# Minibinder substitutions against an invasion associated locus B family protein

The target is an invasion associated locus B family protein from Rhodospirillales.

Target sequence: MVLINPLEHLKTIASCCLFLIATSSVATAQQQAPQRSTERYGNWAAHCTVNEPLSCYIVHNVTLGENPTPVLNLAVGRPDNNTAGITTLILTLPLGIRLPEGFSLEVGPQLKRQYPFIRCLRTGCQSEIQIDNELLNSFKSQNEGRVVFFDAVKKKIAIPFSLKGFTKAFGRVTNP

Starting minibinder: MLKPKIIRIIETKKELDEFLKKLEKEQSKGFDVEYKVKYVDGEYEVYLKGDLSKENYEKLMAL

Computed backbone of the complex, before any changes:
């Protein structure tokens, strides 16, 4: 009969409540992510925090047809606590590529630079490129560039990308 | 004008002819990818254009 042990049922309910309270603490931590808005500048999008601290990063995705998964992702931003004023380009290519040669970044007649891949995540193989003045000037002055790499069987592939709207989008990175 | 989506870079005429033969065989079966070839700095650049589904992209990359 349930009335014989009413206190044990209350202890069980309280134990479940303590477990639920701990679960609620985890869920509350997930609500701390900053809200961002999107602004479009040609083929580049700026993603900016809507509240302080203000920051923006910019993105260009190269997709094929109706497939939303990009074959090339370019992201430009500044790390948190950027006391040095460093701006980084993160370049992502799909999984299943040859790594030892890295890739070539080619922009206009004069910019041709080789970079290594530094990691592969589920989303692709990545490089981190510190943006210097020569790279920045090429990105601002050209309408397009390309990334040249090798696939898994050493076929040489180039993926072109757009720089239309880059200069305006980059202004959001530097002046959020 | 449609922008190229992907570029295959090929060093020799023999390899180019082999690639184009494979591509044209697939086109005859209904594979909807167009191409143009340019010779740039000692290499053949095959500019591939089309509205590629995931399946068609994988087929293209297998050639």
């Amino acid at each position: 009969m349930v009335l014989i042990n009413p206190l044990e049922h209350l202890k069980t309910i309280a134990s479940c409540c303590l477990f639920l309270i701990a679960t609620s603490s985890v869920a509350t931590a997930q609500q701390q992510a900053p809200q961002r808005s999107t602004e479009r500048y040609g083929n580049w999008a700026a993603h900016c925090t809507v509240n302080e601290p203000l920051s923006c990063y910019i993105v260009h995705n190269v997709t094929l047809g109706e497939n939303p998964t990009p074959v090339l992702n370019l992201a430009v931003g500044r790390p948190d606590n950027n006391t040095a004023g460093i701006t980084t380009l993160i370049l992502t290519l799909p999984l299943g590529i040859r790594l030892p040669e890295g890739f070539s970044l080619e922009v206009g007649p004069q910019l041709k630079r080789q970079y290594p891949f530094i990691r592969c995540l589920r989303t692709g193989c990545q490089s981190e490129i510190q943006i210097d003045n020569e790279l920045l000037n090429s990105f601002k002055s050209q309408n397009e560039g390309r990334v040249v790499f090798f696939d898994a069987v050493k076929k040489k592939i180039a993926i072109p990308f757009s720089l239309k709207g880059f200069t305006k989008a980059f202004g959001r990175v530097t002046n959020p | 004008m449609l922008k190229p989506k992907i570029i295959r870079i090929i060093e020799t005429k023999k390899e180019l002819d082999e690639f184009l033969k494979k591509l044209e065989k697939e086109q005859s079966k209904g594979f909807d990818v167009e191409y143009k070839v340019k010779y740039v700095d000692g290499e053949y650049e095959v500019y591939l254009k089309g509205d590629l589904s995931k399946e068609n992209y994988e087929k293209l990359m297998a050639l």

Every structure and binding change here is computed, not measured, and comes from a model's assessment of predicted interfaces.

## R8V+E43T

The predicted effect of R8V+E43T is neutral. In the binder's first strand, Arg8 lies against target Lys155, pairing two positive charges, whereas Val8 meets the hydrophobic target Ile157. In the third strand, Thr43 gives up the salt bridge from Glu43 to target Lys156. Relief of repulsion and added contacts nearby may offset that loss. The starting design remains the parent.

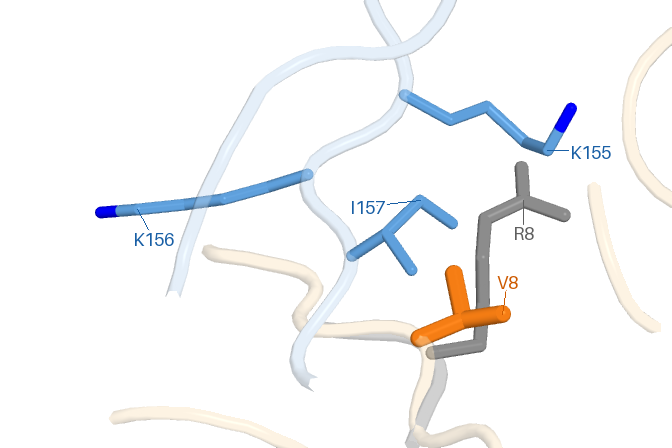
R8V with target Lys155, Lys156 and Ile157, showing the old side chain in gray, the new one in orange and target residues in blue. In every panel, a dashed line is a polar contact in that particular model; the text follows the consensus of the predictions, so the two can differ.

## L2F+I6L

Predicted binding is stronger with L2F+I6L. In the binder's N-terminal loop, Leu2 has no lasting contact, but Phe2 settles against target His60, Val62, Pro160, Phe161 and Ser162. A broad aromatic ring plausibly suits this partly hydrophobic patch. In the first strand, Leu6 rests on target Leu64 and Ile157, where Ile6 only grazed the surface, and binder Pro4 now meets target Pro160. Either substitution could contribute, and both pass into the new parent.

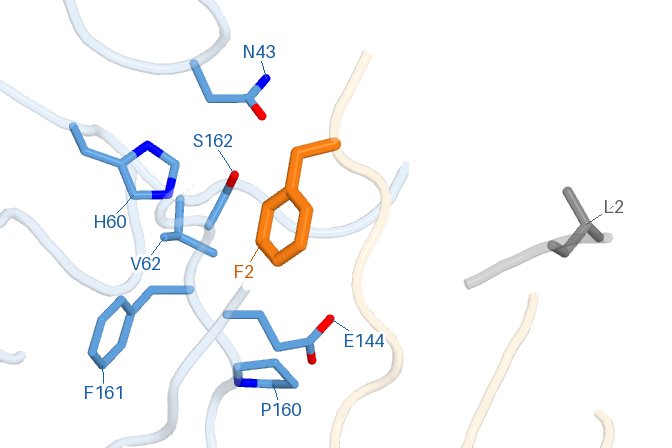
L2F, with the old binder overlaid on the new pose, beside target His60, Val62, Pro160, Phe161 and Ser162.

## F2L+K54R

F2L+K54R has a strongly negative predicted effect. Leu2 holds none of the ring's contacts, while Arg54, in the binder's second helix, only brushes target Asn67, as Lys54 did. Binder Pro4 also leaves target Pro160, and binder Leu6 leaves target Leu64. Losing the ring seems the likelier cause, since it may steady its neighbours.

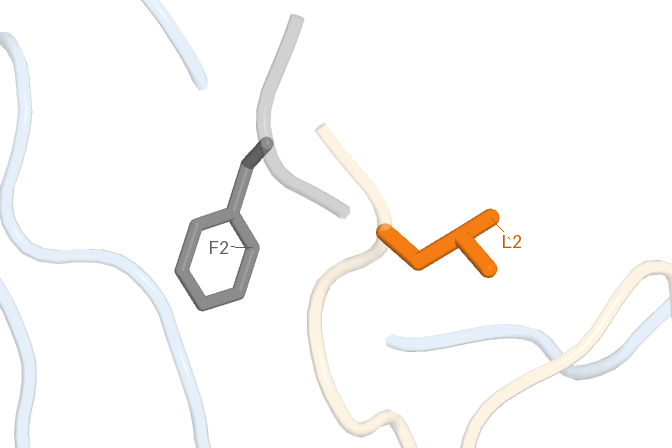
F2L, with the old binder overlaid on the new pose and no target residue near enough to draw.

## F2L+L6Y

With F2L+L6Y, predicted binding is weaker. Leu2 again fails to engage the target. The bulkier Tyr6 keeps target Ile157 but loses target Leu64, as does binder Leu52. A tyrosine ring at position 6 evidently does not make up for the one removed at position 2.

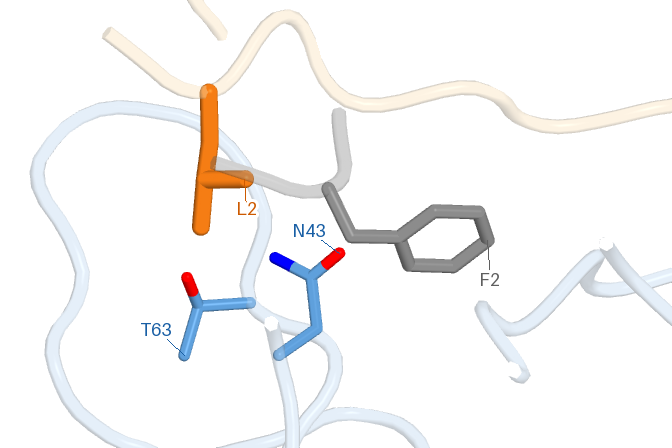
F2L, with the old binder overlaid on the new pose, near target Asn43 and Thr63.

## F2L+A62K

Predicted binding is far weaker for F2L+A62K. The model cannot place this mutant reliably, so its contacts are unknown. In the parent, the backbone of Ala62, late in the second helix, hydrogen-bonds to target Lys155. A lysine there could add charge repulsion to the loss of Phe2.

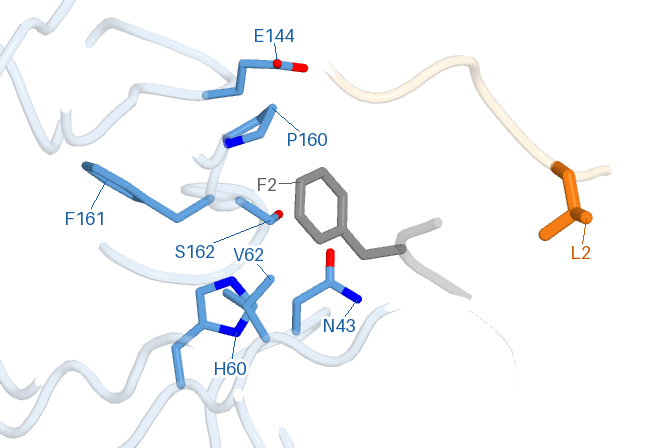
F2L, with the mutant overlaid on the parent's pose, beside target His60, Val62, Pro160 and Phe161.

## F2S+I9V

The predicted effect of F2S+I9V is strongly negative, and no dependable binding mode emerges. Serine is small and polar, an unlikely stand-in for the Phe2 ring. Val9 shortens a first-strand residue that lies against target Lys156 and pairs with its backbone. Their separate costs cannot be read.

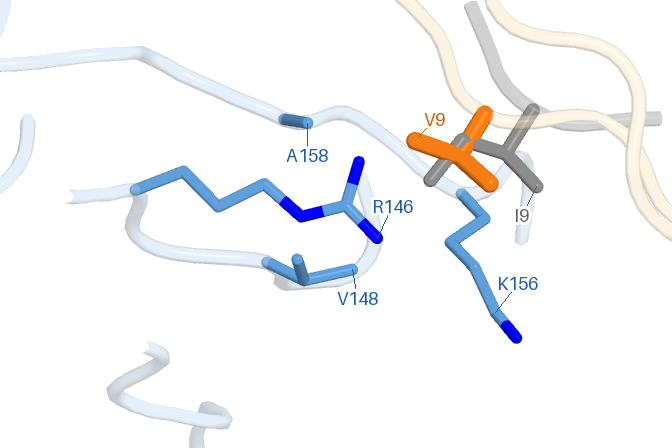
I9V with target Arg146, Val148, Lys156 and Ala158.

## I9Y+E58W

I9Y+E58W makes predicted binding much weaker. Tyr9 keeps the backbone bond to target Lys156 and adds contact with target Val148. In the second helix, Trp58 reaches target Val71, where Glu58 had no partner. However, the binder shifts, and although its Lys5 gains a salt bridge to target Glu144, Phe2 loses target Pro160, Phe161 and Ser162. The added bulk may pull the ring partly off its patch.

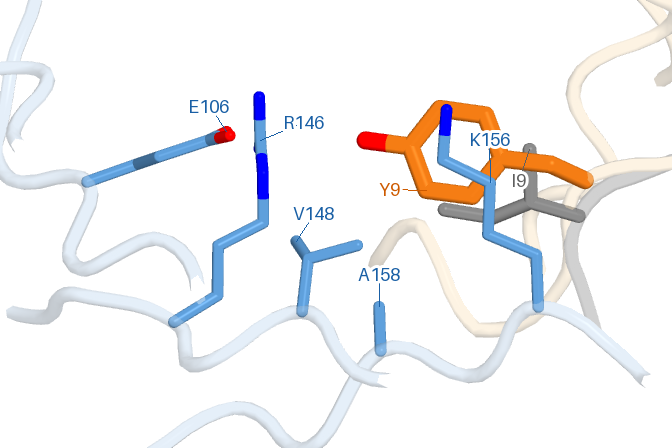
I9Y with target Glu106, Arg146, Val148, Lys156 and Ala158.

## M1D+E43Q

For M1D+E43Q, the predicted effect is negative. Neutral Gln43 only skims target Lys156, with which Glu43 formed a salt bridge. Asp1 loses the faint contact between Met1 and target Asn43, and binder Pro4 leaves target Pro160. The missing bridge may matter, but R8V+E43T tolerated its loss, so it is probably not essential.

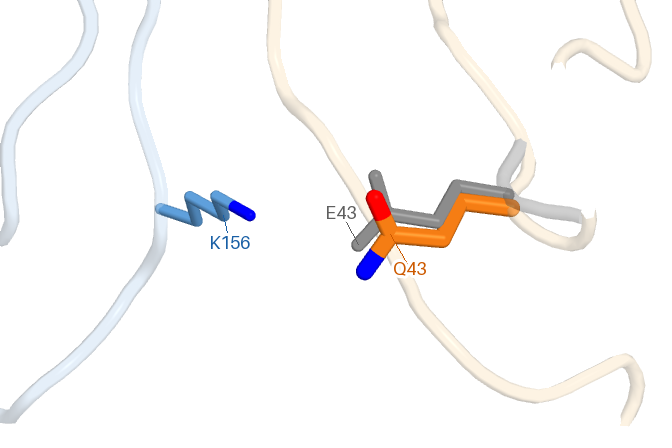
E43Q with target Lys156.

## K3N+K5P

K3N+K5P has a positive predicted effect. In the N-terminal loop, Lys3 had no consistent partner, whereas the amide-bearing Asn3 hydrogen-bonds to target Thr63, including its backbone. Pro5, like Lys5, only grazes target Pro160, but binder Pro4 gains contact with target Val62. Proline may stiffen the loop in a useful shape, and removing two lysines may help against a lysine-rich surface. This mutant becomes the parent.

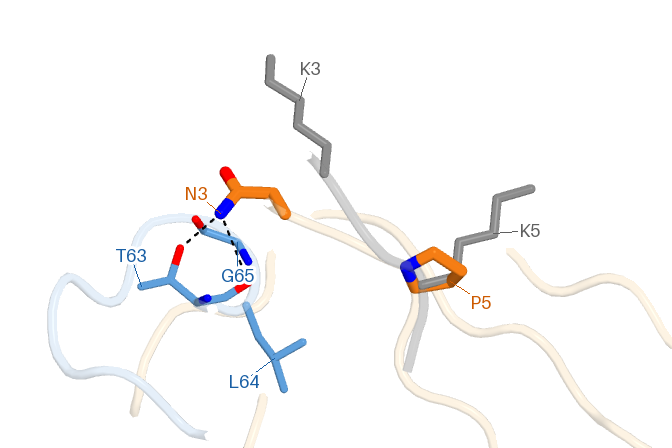
K3N+K5P with target Thr63, Leu64 and Gly65.

## G50L+M61G

Predicted binding weakens with G50L+M61G. Leu50, in a binder loop, forms a backbone hydrogen bond with target Gly65, which Gly50 hardly reached, and binder Asp51 and Leu52 add bonds along the same target loop. In the second helix, however, Gly61 gives up Met61's contacts with target Asp151 and Ile157 and its backbone bond to target Lys155. Binder Tyr57 also loses target Leu64. These losses appear to outweigh the new bonds, and glycine may loosen the helix too.

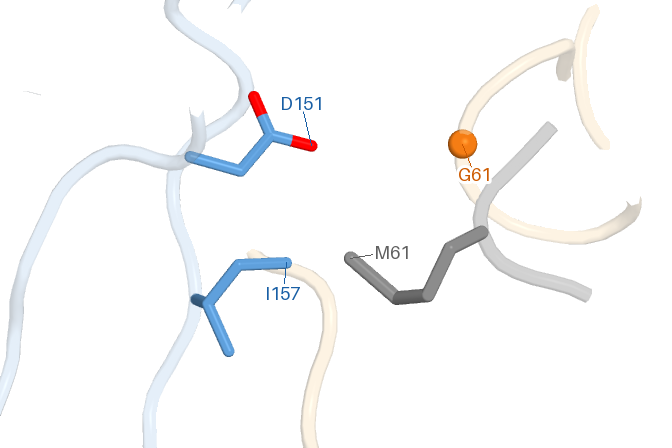
M61G with target Asp151 and Ile157.

## F2T+E45H

The predicted effect of F2T+E45H is strongly negative. Thr2 merely brushes target Thr63, losing both the ring's contacts and the backbone bond that this parent's Phe2 makes there. Binder Met1 moves onto target Phe161 and Ser162, apparently an inadequate replacement. In the third strand, His45 makes a hydrogen bond to target Arg146 in place of Glu45's salt bridge, probably with less electrostatic attraction.

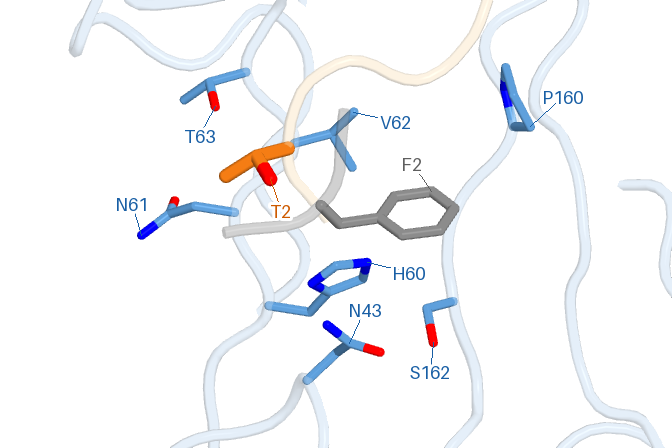
F2T with target His60, Val62, Thr63, Pro160 and Ser162.

## F2L+N3K

F2L+N3K gives weaker predicted binding. Lys3 still hydrogen-bonds to target Thr63 and reaches the backbone of target Gly65, and binder Pro5 closes in on target Pro160. Leu2 again finds no stable partner. Since polar contacts survive at position 3, the missing ring is the more plausible explanation.

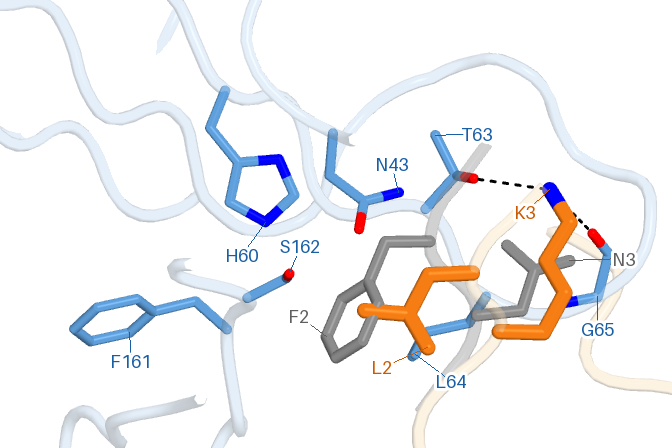
F2L+N3K with target His60, Thr63, Leu64, Gly65, Phe161 and Ser162.

## R8A+M61F

Predicted binding is much weaker with R8A+M61F, and the mutant's placement is too uncertain to assign contacts. Ala8 removes a positive charge beside target Lys155, along with most of the side chain that touched it. Phe61 puts a rigid ring where flexible methionine fitted against target Asp151 and Ile157. Arg8 was replaceable in R8V+E43T, which casts more suspicion on Phe61.

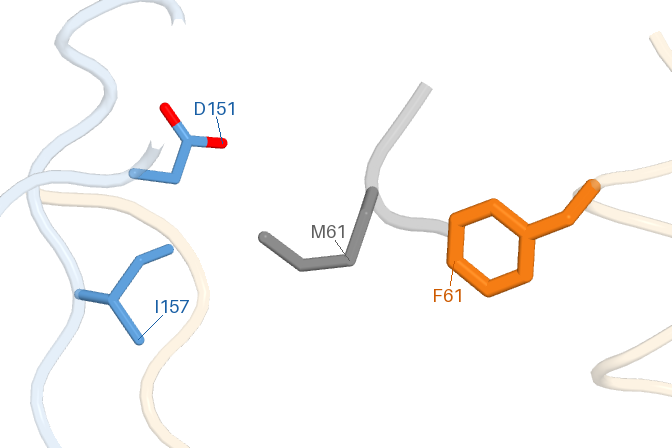
M61F, with the mutant overlaid on the parent's pose, beside target Asp151 and Ile157.

## F2I+E45K

F2I+E45K has a large negative predicted effect, with no trustworthy pose to inspect. Branched Ile2 is hydrophobic but lacks the flat face of phenylalanine. Lys45 puts a positive charge where the parent forms a salt bridge with target Arg146. Either could disrupt the interface.

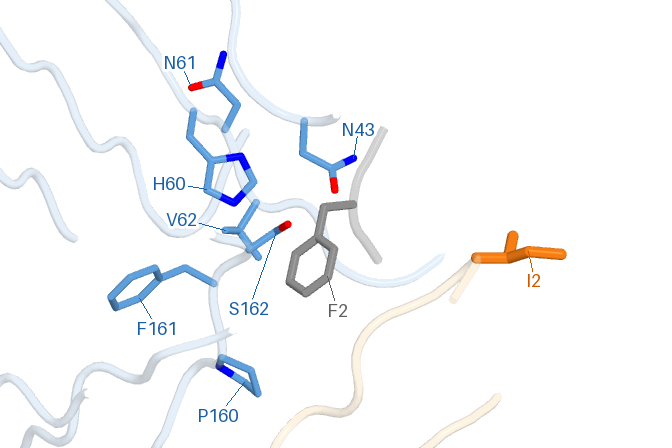
F2I, with the mutant overlaid on the parent's pose, beside target His60, Val62, Pro160 and Phe161.

## E11D+Y39K

Predicted binding is stronger for E11D+Y39K. Position 11 lies in a binder loop and position 39 in the second strand, and neither makes lasting contact with the target before or after. The contacts do not explain this gain, though an effect on the binder's own fold is possible. Both substitutions are carried into the new parent.

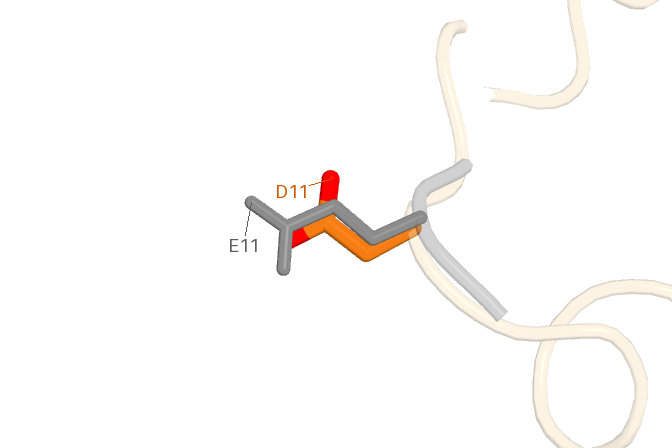
E11D, with no target residue near enough to draw.

## K54Q+M61D

The predicted effect is negative for K54Q+M61D. Gln54, like Lys54, only grazes target Asn67. Asp61 keeps the backbone bond to target Lys155, but loses the hydrophobic contact with target Ile157 and brings a negative charge near target Asp151, a likely repulsion. Binder Ala62 also loses its bond to target Lys155. Hydrogen bonds from binder Phe2 and Asn3 to target Thr63, which are not steady in this parent, reappear without rescuing the mutant.

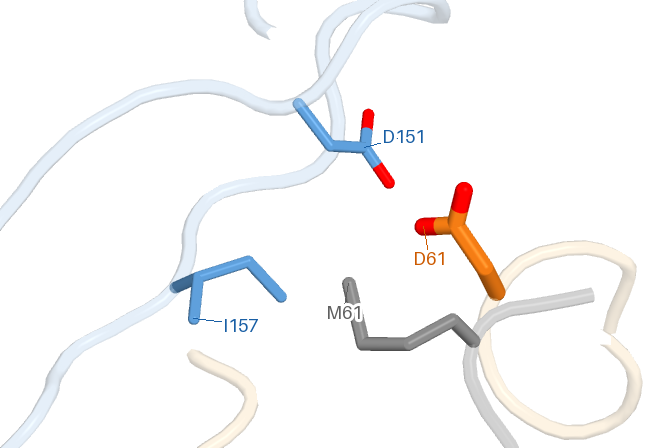
M61D with target Asp151 and Ile157.

## G50Q+M61F

With G50Q+M61F, predicted binding is far weaker. Gln50 loses Gly50's slight contact with target Gly65, and nearby binder Leu52 leaves target Leu64. Phe61 retains target Ile157 and the backbone bond to target Lys155, but not target Asp151. The bonds to target Thr63 return here too. These modest changes do not fully explain the large drop, but both Phe61 mutants fare poorly, suggesting that the ring fits less well than methionine.

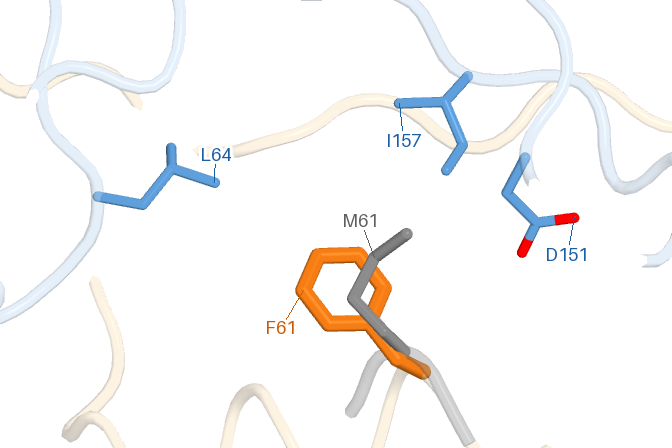
M61F with target Leu64, Asp151 and Ile157.

## The best design

The best design carries L2F+I6L, K3N+K5P and E11D+Y39K. Its predicted binding is far stronger than the starting design's, and its interface is modelled with confidence.

Final sequence: MFNPPLIRIIDTKKELDEFLKKLEKEQSKGFDVEYKVKKVDGEYEVYLKGDLSKENYEKLMAL

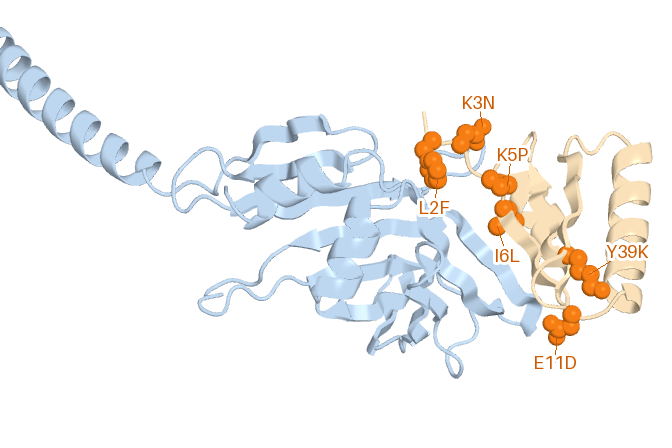
The whole final complex, with the target in pale blue, the binder in pale orange and side chains that differ from the start as orange spheres.

## What this target wants from a binder

The predictions favor phenylalanine at binder position 2, covering target His60, Val62, Pro160, Phe161 and Ser162, with Pro4 alongside. Every mutant replacing it with leucine, isoleucine, serine or threonine has weaker predicted binding, though each carries a second substitution. Asn3 and Pro5 are favored as a pair, but the Asn3 hydrogen bonds come and go. Asp11 and Lys39 are also favored together, for unclear reasons.

The modelled interface rests on strand pairing, from binder Ile7 and Ile9 to target Ala158 and Lys156. Beside it, hydrophobic binder residues Leu6, Leu52 and Tyr57 cover target Leu64, with Leu6 also reaching target Ile157 and Tyr57 target Val71. Position 61 appears to need a flexible hydrophobic side chain such as methionine, while the backbone of binder residues 61 to 63 bonds to target Lys155. Acidic binder residues Glu43 and Glu45 complement target Lys156 and Arg146, although the Glu43 bridge can be lost without a net predicted cost when Arg8 also becomes valine.

The predictions disfavor mutants with glycine, aspartate or phenylalanine at binder position 61, with lysine at 45 or 62 near the target's positive charges, or with added aromatic bulk at 6 or at 9 and 58 together. Each of these was tried alongside another substitution, so they are cautions rather than isolated effects. New contacts are no guarantee of stronger predicted binding when they come at the expense of those made by Phe2 or Met61.